Side-chain requirements for a minibinder against a Trichococcus hydrolase

The target is a haloacid dehalogenase/epoxide hydrolase from Trichococcus, of which the sequence given here may represent a single domain. Its binding site is largely helical and mixes nonpolar side chains with charged and polar ones. The binder is an 81-residue miniprotein that presents mainly its β-strands to this surface. Every structure and binding outcome described below comes from computation, and none has been measured.

Target sequence: MVTTFIFDVDDTLYDQLEPFNRAFKKHFLRFKDEVDIENLYKLSRKYSDEAFESTGYEIKKLRKMHIYRISKAFEELGIRITEEEALSFQLDYETFQNEIKLIDEFPQIFELLLQRGAKLGIITNGADANQMRKIKQLGLGKWIAPENMLVSEIAGVSKPNKEIFEALEEKMGFSKHDVYYIGDNFNNDIVGAAAAGWKTIWVNFRKHAARDPKITATYVVEQPMDLLKLLDHLTKINL

Starting binder sequence: MKKRFYFDAYLYNEDGDLVEKIPLYSDIEDDLTDEDFDEVVDEVLEAVEDIENIDWDKAKLVVKAWDLSGSDDERERTIKR

The two are predicted to dock like this:
């Protein structure tokens, strides 16, 4: 039996807070002592997640959502910004996303898994063009075949809905008993994959305090090196 | 047989500043033709038509096309209004 490992992209394979913080420093440095940047980022992600599917992936609606999410995140913190500031922030955020790099351990992780005969794949939420540009920038095609990648826009359904996991399972032809989903977002990744009957690895690299999760991940790791050690252990036994 | 092409659209104002970037895709029969490119450009222009404080007589739109074939050659079209 071949073990399959399916990865999230954003905040799993690279640190999306880094380009967000670069854009913050350029546009909102005046708020550095009033705003916890990690909290602002989480709020922006929350509003994006709430509104994203309602855009229907239409260019105009996506643009408005991108302006909305950062403005709303600031508003929740008692700070008002202009639409011009939100747009300028978004453009630089997108520009810095073109400079993202894999977390240092992932090339070794992918090589290890492939040497052990594993199959690799991706499930990611977002617009196809956005997510595929990130995938190209990170160079993931070196290890993961494009046919093993599934973006929610193309799937017509997003995480945490079990249907997106089941769609990739059917496409790649693996068993739910022989797969791990690896992701950072507890609800989208862990709850979603568990609902499809998959084993899960929660990557908590930012070391957020665990607070009353409704479902327990199969494994939890807090550092990229611990993920490497775990995956070495899991695949060494299966030889 | 349809092939997926990806596009990055860059809108520059009269001063040469980037004021909008739009990623999109299109599924195209065989290869990317000039007509296919024109349709993408039209979609981008509609998407940005309500951006304020742009001198549309001097603005420049650059659209770059790419795919997953592994080629580094990006095809490009530049449009001035």
């Amino acid at each position: 039996m071949v073990t399959t490992f399916i990865f999230d992209v954003d905040d799993t394979l690279y640190d999306q807070l880094e380009p967000f913080n670069r854009a913050f420093k350029k546009h909102f440095l005046r708020f550095k002592d009033e705003v916890d940047i990690e909290n602002l980022y989480k709020l922006s992600r929350k509003y994006s997640d709430e509104a994203f599917e309602s855009t229907g992936y239409e260019i105009k609606k996506l643009r408005k959502m991108h302006i909305y999410r950062i403005s709303k995140a600031f508003e929740e913190l008692g700070i008002r910004i202009t639409e011009e500031e939100a747009l300028s922030f978004q453009l630089d955020y997108e520009t810095f996303q073109n400079e993202i790099k894999l977390i240092d351990e992932f090339p070794q992780i992918f090589e290890l898994l492939l040497q052990r005969g594993a199959k690799l794949g991706i499930i990611t939420n977002g617009a196809d063009a956005n997510q595929m540009r990130k995938i190209k920038q990170l160079g993931l095609g070196k290890w993961i075949a494009p046919e093993n990648m599934l973006v929610s826009e193309i799937a017509g359904v997003s995480k945490p809905n079990k249907e997106i996991f089941e769609a990739l399972e059917e496409k790649m032809g693996f068993s739910k008993h022989d797969v791990y989903y690896i992701g950072d977002n507890f609800n989208n990744d862990i709850v979603g994959a568990a609902a499809a009957g998959w084993k899960t690895i929660w990557v908590n690299f930012r070391k957020h305090a665990a607070r009353d999760p409704k479902i327990t991940a199969t494994y939890v790791v807090e550092q990229p090196m611990d993920l490497l050690k775990l995956l070495d252990h899991l695949t060494k036994i299966n030889l | 047989m349809k092939k997926r092409f990806y596009f990055d659209a860059y809108l520059y104002n009269e001063d040469g500043d980037l004021v909008e970037k739009i990623p999109l895709y299109s599924d195209i029969e065989d290869d990317l033709t000039d007509e296919d490119f024109d349709e993408v450009v039209d979609e981008v222009l509609e998407a940005v038509e309500d951006i304020e404080n742009i001198d549309w007589d001097k603005a420049k739109l650059v659209v770059k096309a790419w795919d997953l074939s592994g080629s580094d050659d990006e095809r490009e079209r530049t449009i001035k209004r």

In the starting model, the binder's first and third strands face the target's Asp128, Ala129, Met132, Arg133 and Lys136. Its second strand runs past the target's Arg63 and Asn98, and its helix lies beside the target's Ile59 and Lys60. Each candidate is made from the best design so far and compared with it. All mutations are in the binder.

1. With alanine 47 to leucine and leucine 68 to phenylalanine in place, the binder is predicted to bind better than the starting design. In its loop, Leu68 touches only the target's Met132, whereas Phe68 also reaches Ile135, Lys136, Gly141, Pro146 and Met149, a mostly nonpolar patch suited to an aromatic ring. In the helix, Ala47 rests on the target's Ile59, while Leu47 merely grazes Ile59 and Lys60. The binder's Glu20 and Tyr25 lose their packing against the target's Arg63 and Ile154, respectively. The ring seems the likelier source of the gain, although neither mutation is tested alone. Both are carried forward.

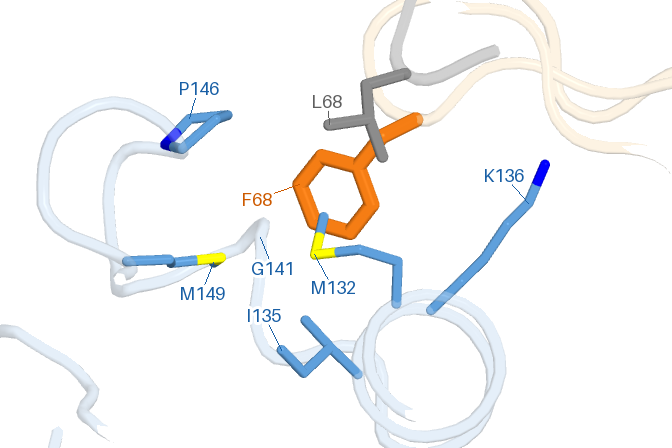
Leucine 68 to phenylalanine beside the target's Met132, Ile135, Lys136, Gly141, Pro146 and Met149, with the old side chain gray, the new one orange and target residues blue. These views use one predicted model apiece and draw its polar contacts as dashes; a bond that most other predictions lack is treated as absent in the text.

2. The predicted verdict on valine 44 to isoleucine is essentially unchanged binding. Neither side chain makes a lasting contact with the target from this helix position. The binder's Tyr25 regains its contact with the target's Ile154, to no evident benefit, and the mutation is not retained.

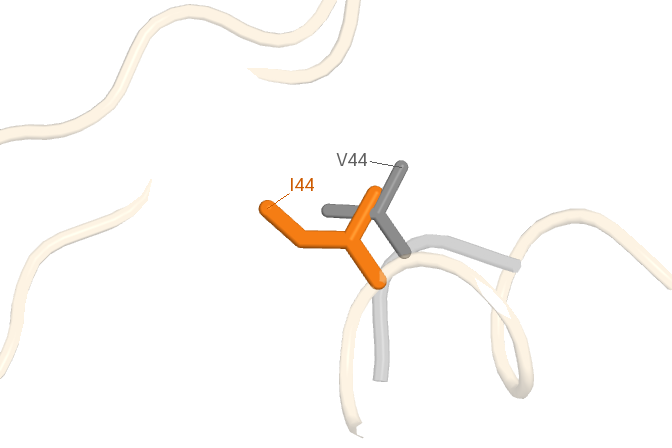
Valine 44 to isoleucine, with no target residue near enough to be drawn.

3. The candidate carrying arginine 4 to leucine and tryptophan 66 to leucine is expected to bind far less tightly than the best design so far, and it cannot be placed reliably on the target. Arg4, in the first strand, forms a salt bridge with the target's Asp128, and Trp66, in the third, lies across Met132, Arg133 and Lys136. Leucine offers neither the charge of the one nor the broad face of the other, so either loss could be responsible. The pair is discarded.

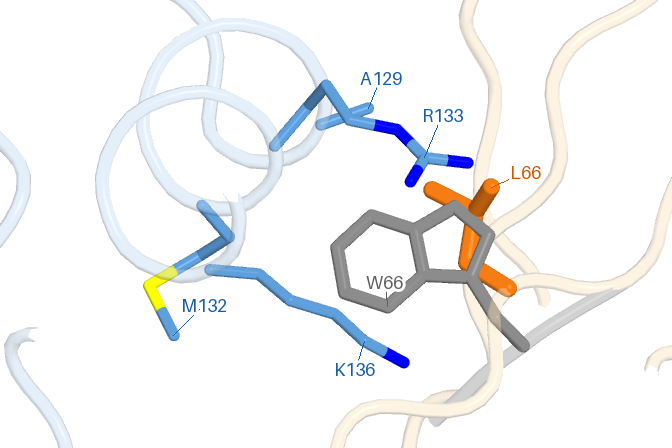
Tryptophan 66 to leucine, overlaid on the earlier design's pose, with the target's Ala129, Met132, Arg133 and Lys136.

4. With tyrosine 6 to phenylalanine in place, predicted binding is much worse, and no dependable complex emerges. From the first strand, Tyr6 hydrogen bonds to the target's Asp128 while packing against Asp128, Ala129 and Met132. Phenylalanine keeps the ring and lacks only the hydroxyl, which suggests that the hydrogen bond is central to holding the binder in position. Tyrosine stays.

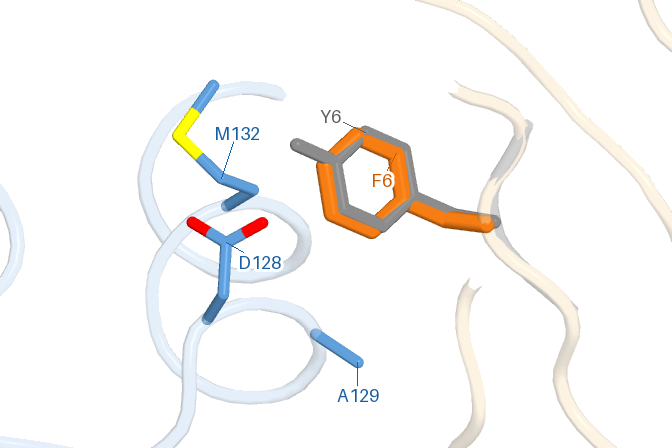
Tyrosine 6 to phenylalanine, superimposed on the earlier pose, with the target's Asp128, Ala129 and Met132.

5. For glutamate 20 to glutamine with phenylalanine 68 to histidine, the computed verdict is greatly reduced binding, with the binder's position left uncertain. Glutamine removes the charge with which Glu20, in the second strand, pairs with the target's Arg63. Histidine offers a smaller, more polar ring to the patch around the target's Met132 and Ile135. Both changes could be harmful, and neither is kept.

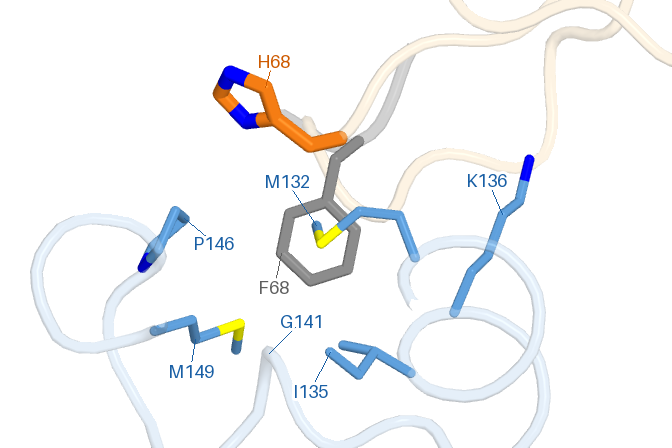
Phenylalanine 68 to histidine among the target's Met132, Ile135, Lys136, Gly141, Pro146 and Met149.

6. The aspartate 50 to glutamate candidate is modelled as binding far less tightly than the best design so far, without a trustworthy placement. Asp50 lies in a loop and forms a salt bridge with the target's Lys60. Glutamate preserves the charge, so the contacts do not readily explain so large a loss. The extra methylene may misplace the carboxylate or disturb the loop. Aspartate is retained.

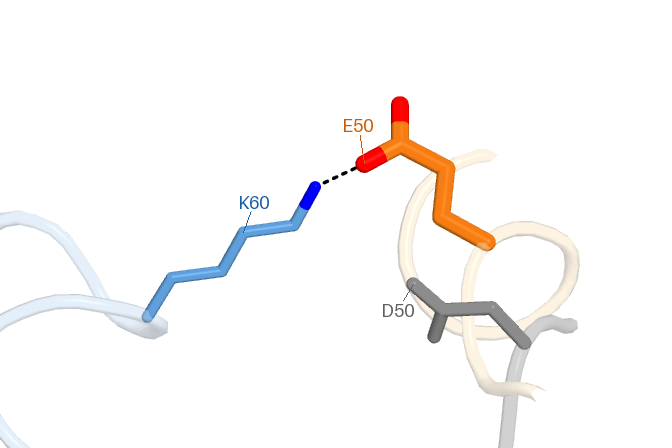
Aspartate 50 to glutamate next to the target's Lys60.

7. With tyrosine 6 to arginine in place, the binder is predicted to bind much more weakly and has no well-defined pose. Arginine could in principle pair with the target's Asp128, but its flexible chain is a poor substitute for a ring resting on Ala129 and Met132. Together with the phenylalanine result, this suggests that the position needs both the ring and its hydroxyl. The mutation is dropped.

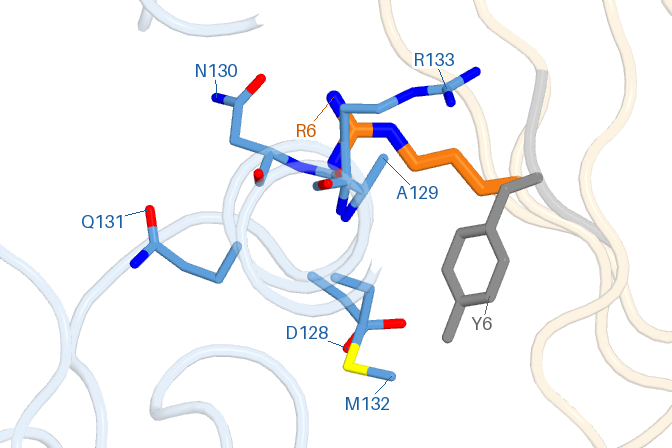
Tyrosine 6 to arginine, laid onto the earlier pose, with the target's Asp128, Ala129, Asn130, Gln131, Met132 and Arg133.

8. The predicted verdict on lysine 21 to leucine with valine 44 to isoleucine is improved binding. Position 21, in the second strand, keeps its backbone hydrogen bond to the target's Arg63, and Ile44 still has no stable contact. Elsewhere, the binder's Tyr25 returns to the target's Ile154, and its Glu74 gains a salt bridge with the target's Lys136. Since Ile44 alone makes little difference, Leu21 is the probable contributor, perhaps because it removes a positive charge near Arg63. Both mutations enter the best design so far.

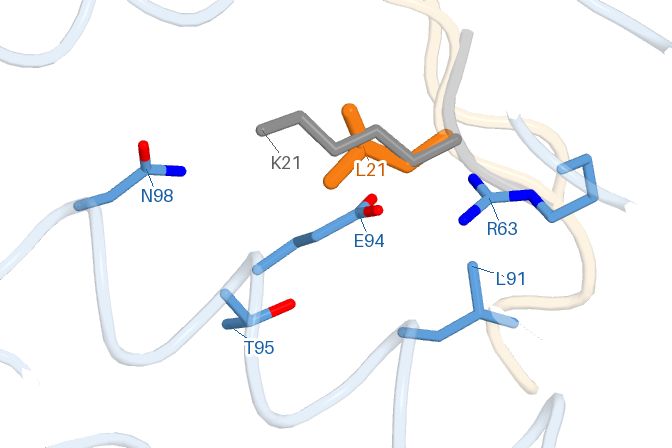
Lysine 21 to leucine with the target's Arg63, Leu91, Glu94, Thr95 and Asn98.

9. The tyrosine 6 to glutamate candidate is expected to bind far less tightly than the best design so far, and its placement is unreliable. Glutamate gives up the ring that covers the target's Ala129 and Met132, and it replaces a hydrogen bond donor with a negative charge likely to repel Asp128. Tyrosine again remains.

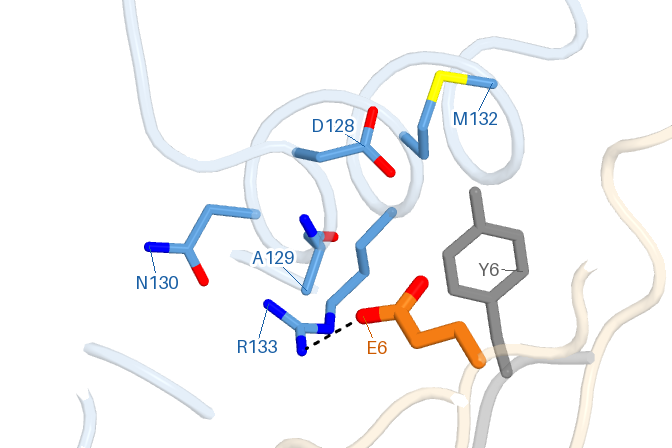
Tyrosine 6 to glutamate with the target's Asp128, Ala129, Asn130, Met132 and Arg133.

10. With arginine 4 to tyrosine and leucine 47 to isoleucine in place, computed binding is far worse. Tyr4 rests against the target's Ile154, but the salt bridge to Asp128 is gone. Ile47 packs more fully on the target's Ile59 and Lys60 than leucine does, and the binder's Leu24 and Tyr25 gain contacts with the target's Ile59 and Glu153, respectively. The added packing apparently cannot replace the charge pair, although a cost from Ile47 is not excluded. Neither mutation is adopted.

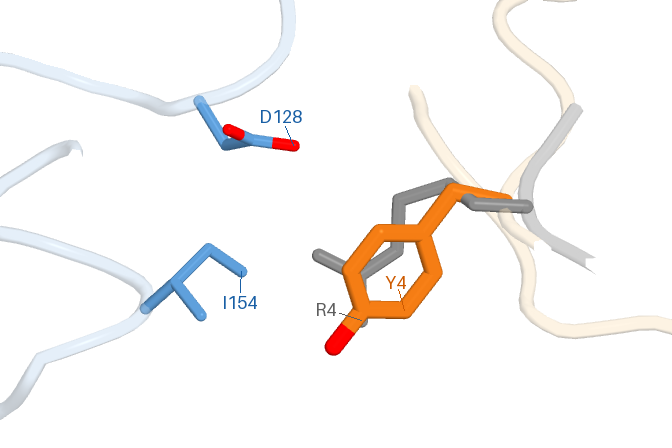
Arginine 4 to tyrosine beside the target's Asp128 and Ile154.

11. The modelled verdict on leucine 21 to phenylalanine is improved binding. The backbone hydrogen bond to the target's Arg63 persists, and the ring now packs against the target's Glu94 and Arg133. Although charged at their tips, these side chains offer methylene groups, and in arginine a flat guanidinium group, on which a ring can lie. This contact plausibly accounts for the gain, which comes despite the loss of the salt bridge between the binder's Glu74 and the target's Lys136. Phe21 is carried forward.

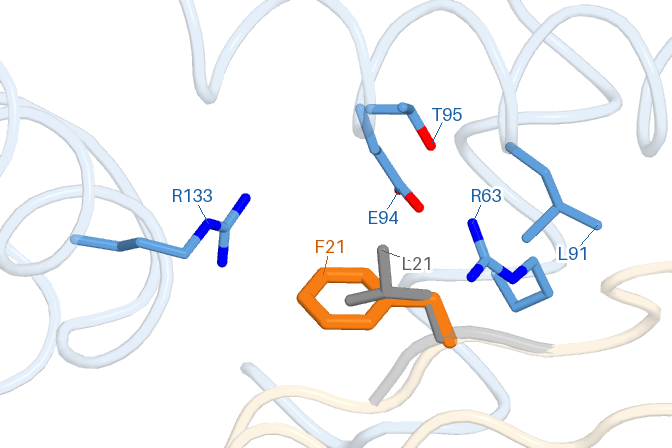
Leucine 21 to phenylalanine with the target's Arg63, Leu91, Glu94, Thr95 and Arg133.

12. The candidate with aspartate 8 to methionine and phenylalanine 68 to leucine is predicted to bind far less tightly than the best design so far, with no credible pose. Asp8, in the first strand, by now only brushes the target's Arg133, while Phe68 covers the patch from Met132 to Met149. Returning to leucine presumably surrenders much of that packing. However, the starting design does find a pose with Leu68, so Met8 may share the blame. Both mutations are set aside.

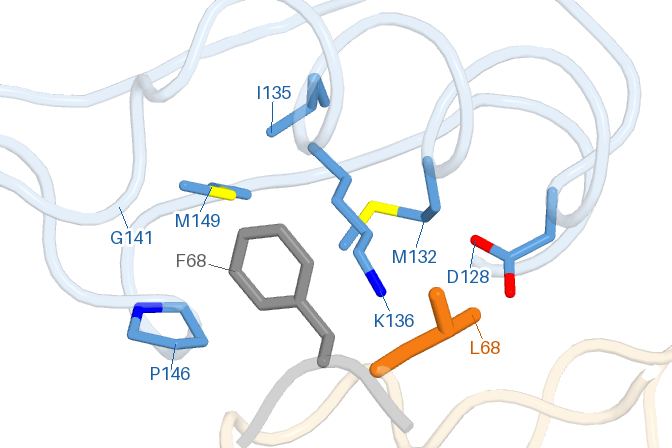
Phenylalanine 68 to leucine, overlaid on the earlier pose, with the target's Asp128, Met132, Ile135, Lys136, Gly141, Pro146 and Met149.

13. With arginine 4 to asparagine and proline 23 to glutamine in place, the binder is expected to bind much worse. Asn4 still reaches the target's Asp128, but through a hydrogen bond instead of a salt bridge. In the second strand, Gln23 keeps proline's contact with the target's Ala129 and adds Asn130, while the binder's Tyr10 gains a hydrogen bond to the target's Asn98. The loss may reflect the missing charge, the removal of proline's backbone constraint, or both. The pair is not kept.

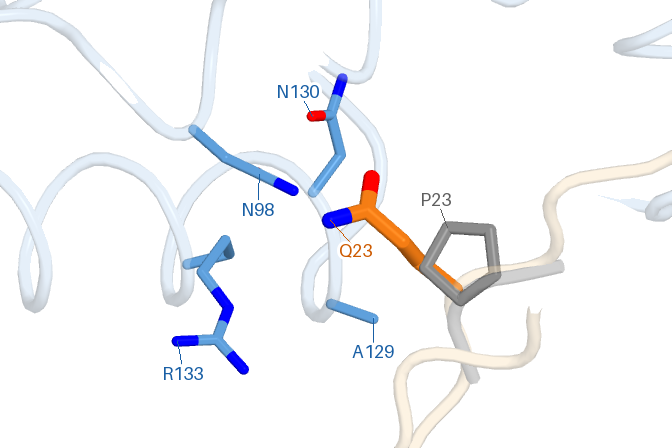
Proline 23 to glutamine with the target's Asn98, Ala129, Asn130 and Arg133.

14. For arginine 4 to phenylalanine with tyrosine 6 to isoleucine, the predicted verdict is sharply reduced binding, and the complex cannot be modelled with confidence. Neither new side chain can supply the salt bridge or hydrogen bond that the target's Asp128 receives from these positions. Its carboxylate would face nonpolar groups instead, a likely reason for the result. Arg4 and Tyr6 are retained.

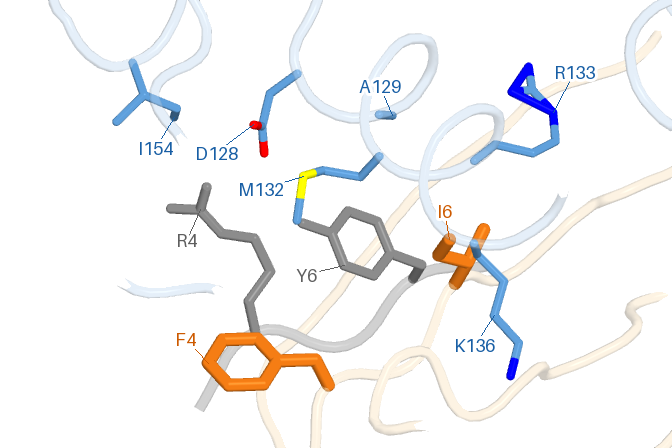
Tyrosine 6 to isoleucine and arginine 4 to phenylalanine with the target's Asp128, Ala129, Met132, Arg133, Lys136 and Ile154.

15. The candidate combining valine 19 to threonine and glutamate 20 to glutamine is computed to bind less tightly than the best design so far. Position 19, in the second strand, only skims the target's Leu91 and Leu87 with either side chain. The clearer change is at position 20, where the salt bridge to the target's Arg63 becomes a hydrogen bond. Loss of the charge is thus the likelier cause, though it is not isolated. Neither mutation is carried forward.

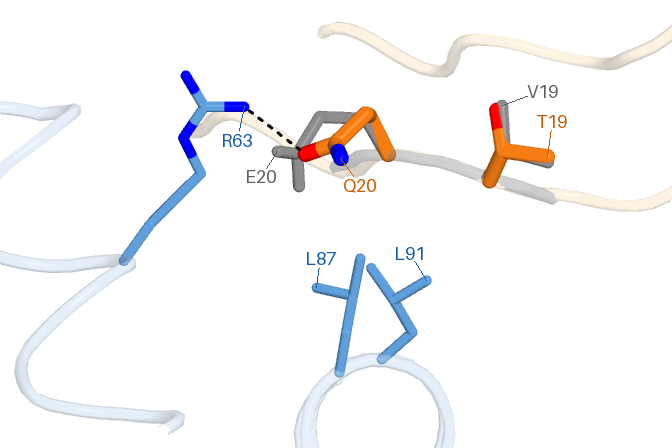
Glutamate 20 to glutamine and valine 19 to threonine with the target's Arg63, Leu87 and Leu91.

16. With isoleucine 22 to valine in place, predicted binding is about the same. Both side chains pack against the target's Ile59 from the second strand, so the extra carbon of isoleucine appears to contribute little. Ile22 stays.

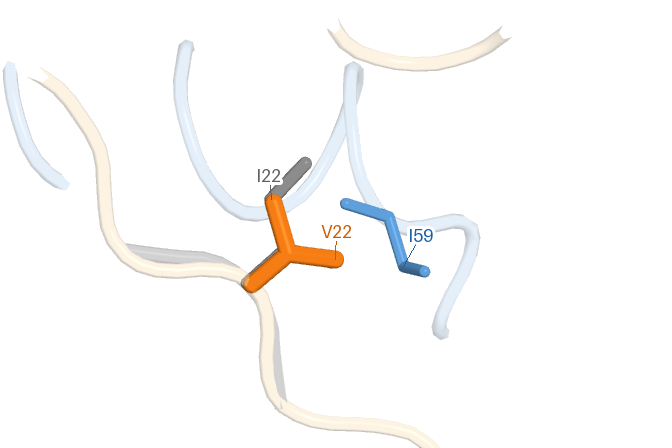
Isoleucine 22 to valine against the target's Ile59.

The best design overall is candidate 11, which carries lysine 21 to phenylalanine, valine 44 to isoleucine, alanine 47 to leucine and leucine 68 to phenylalanine. It is predicted to bind far better than the starting design, and its interface is modelled with confidence.

Final binder sequence: MKKRFYFDAYLYNEDGDLVEFIPLYSDIEDDLTDEDFDEVVDEILELVEDIENIDWDKAKLVVKAWDFSGSDDERERTIKR

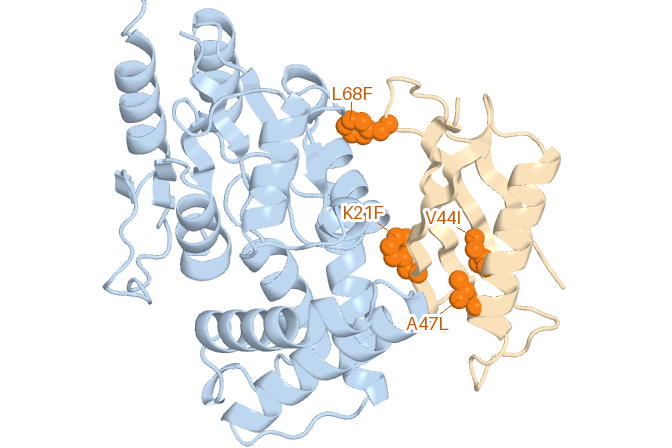
The whole final complex, with the target pale blue, the binder pale orange and the side chains that differ from the start as orange spheres.

The predictions favor a binder that gives the target's Asp128 suitable polar partners. The firmest evidence is for tyrosine at position 6, where phenylalanine, arginine and glutamate each bring a large predicted loss on their own. Arginine is also favored at position 4, although it is only ever replaced alongside another mutation. Around this center, the models favor aromatic side chains: Phe21 against the target's Glu94 and Arg133, Phe68 on the patch containing Met132, Ile135, Pro146 and Met149, and, less certainly, Trp66 across Met132, Arg133 and Lys136.

Toward the target's Arg63 and Lys60, the predictions favor acidic partners, namely glutamate at position 20 and specifically aspartate at position 50. Isoleucine and valine serve about equally at position 22, against the target's Ile59, and at position 44, away from the interface. The changes to avoid, according to these models, are trading salt bridges for neutral contacts, shrinking the aromatic side chains and, above all, depriving Asp128 of its partners.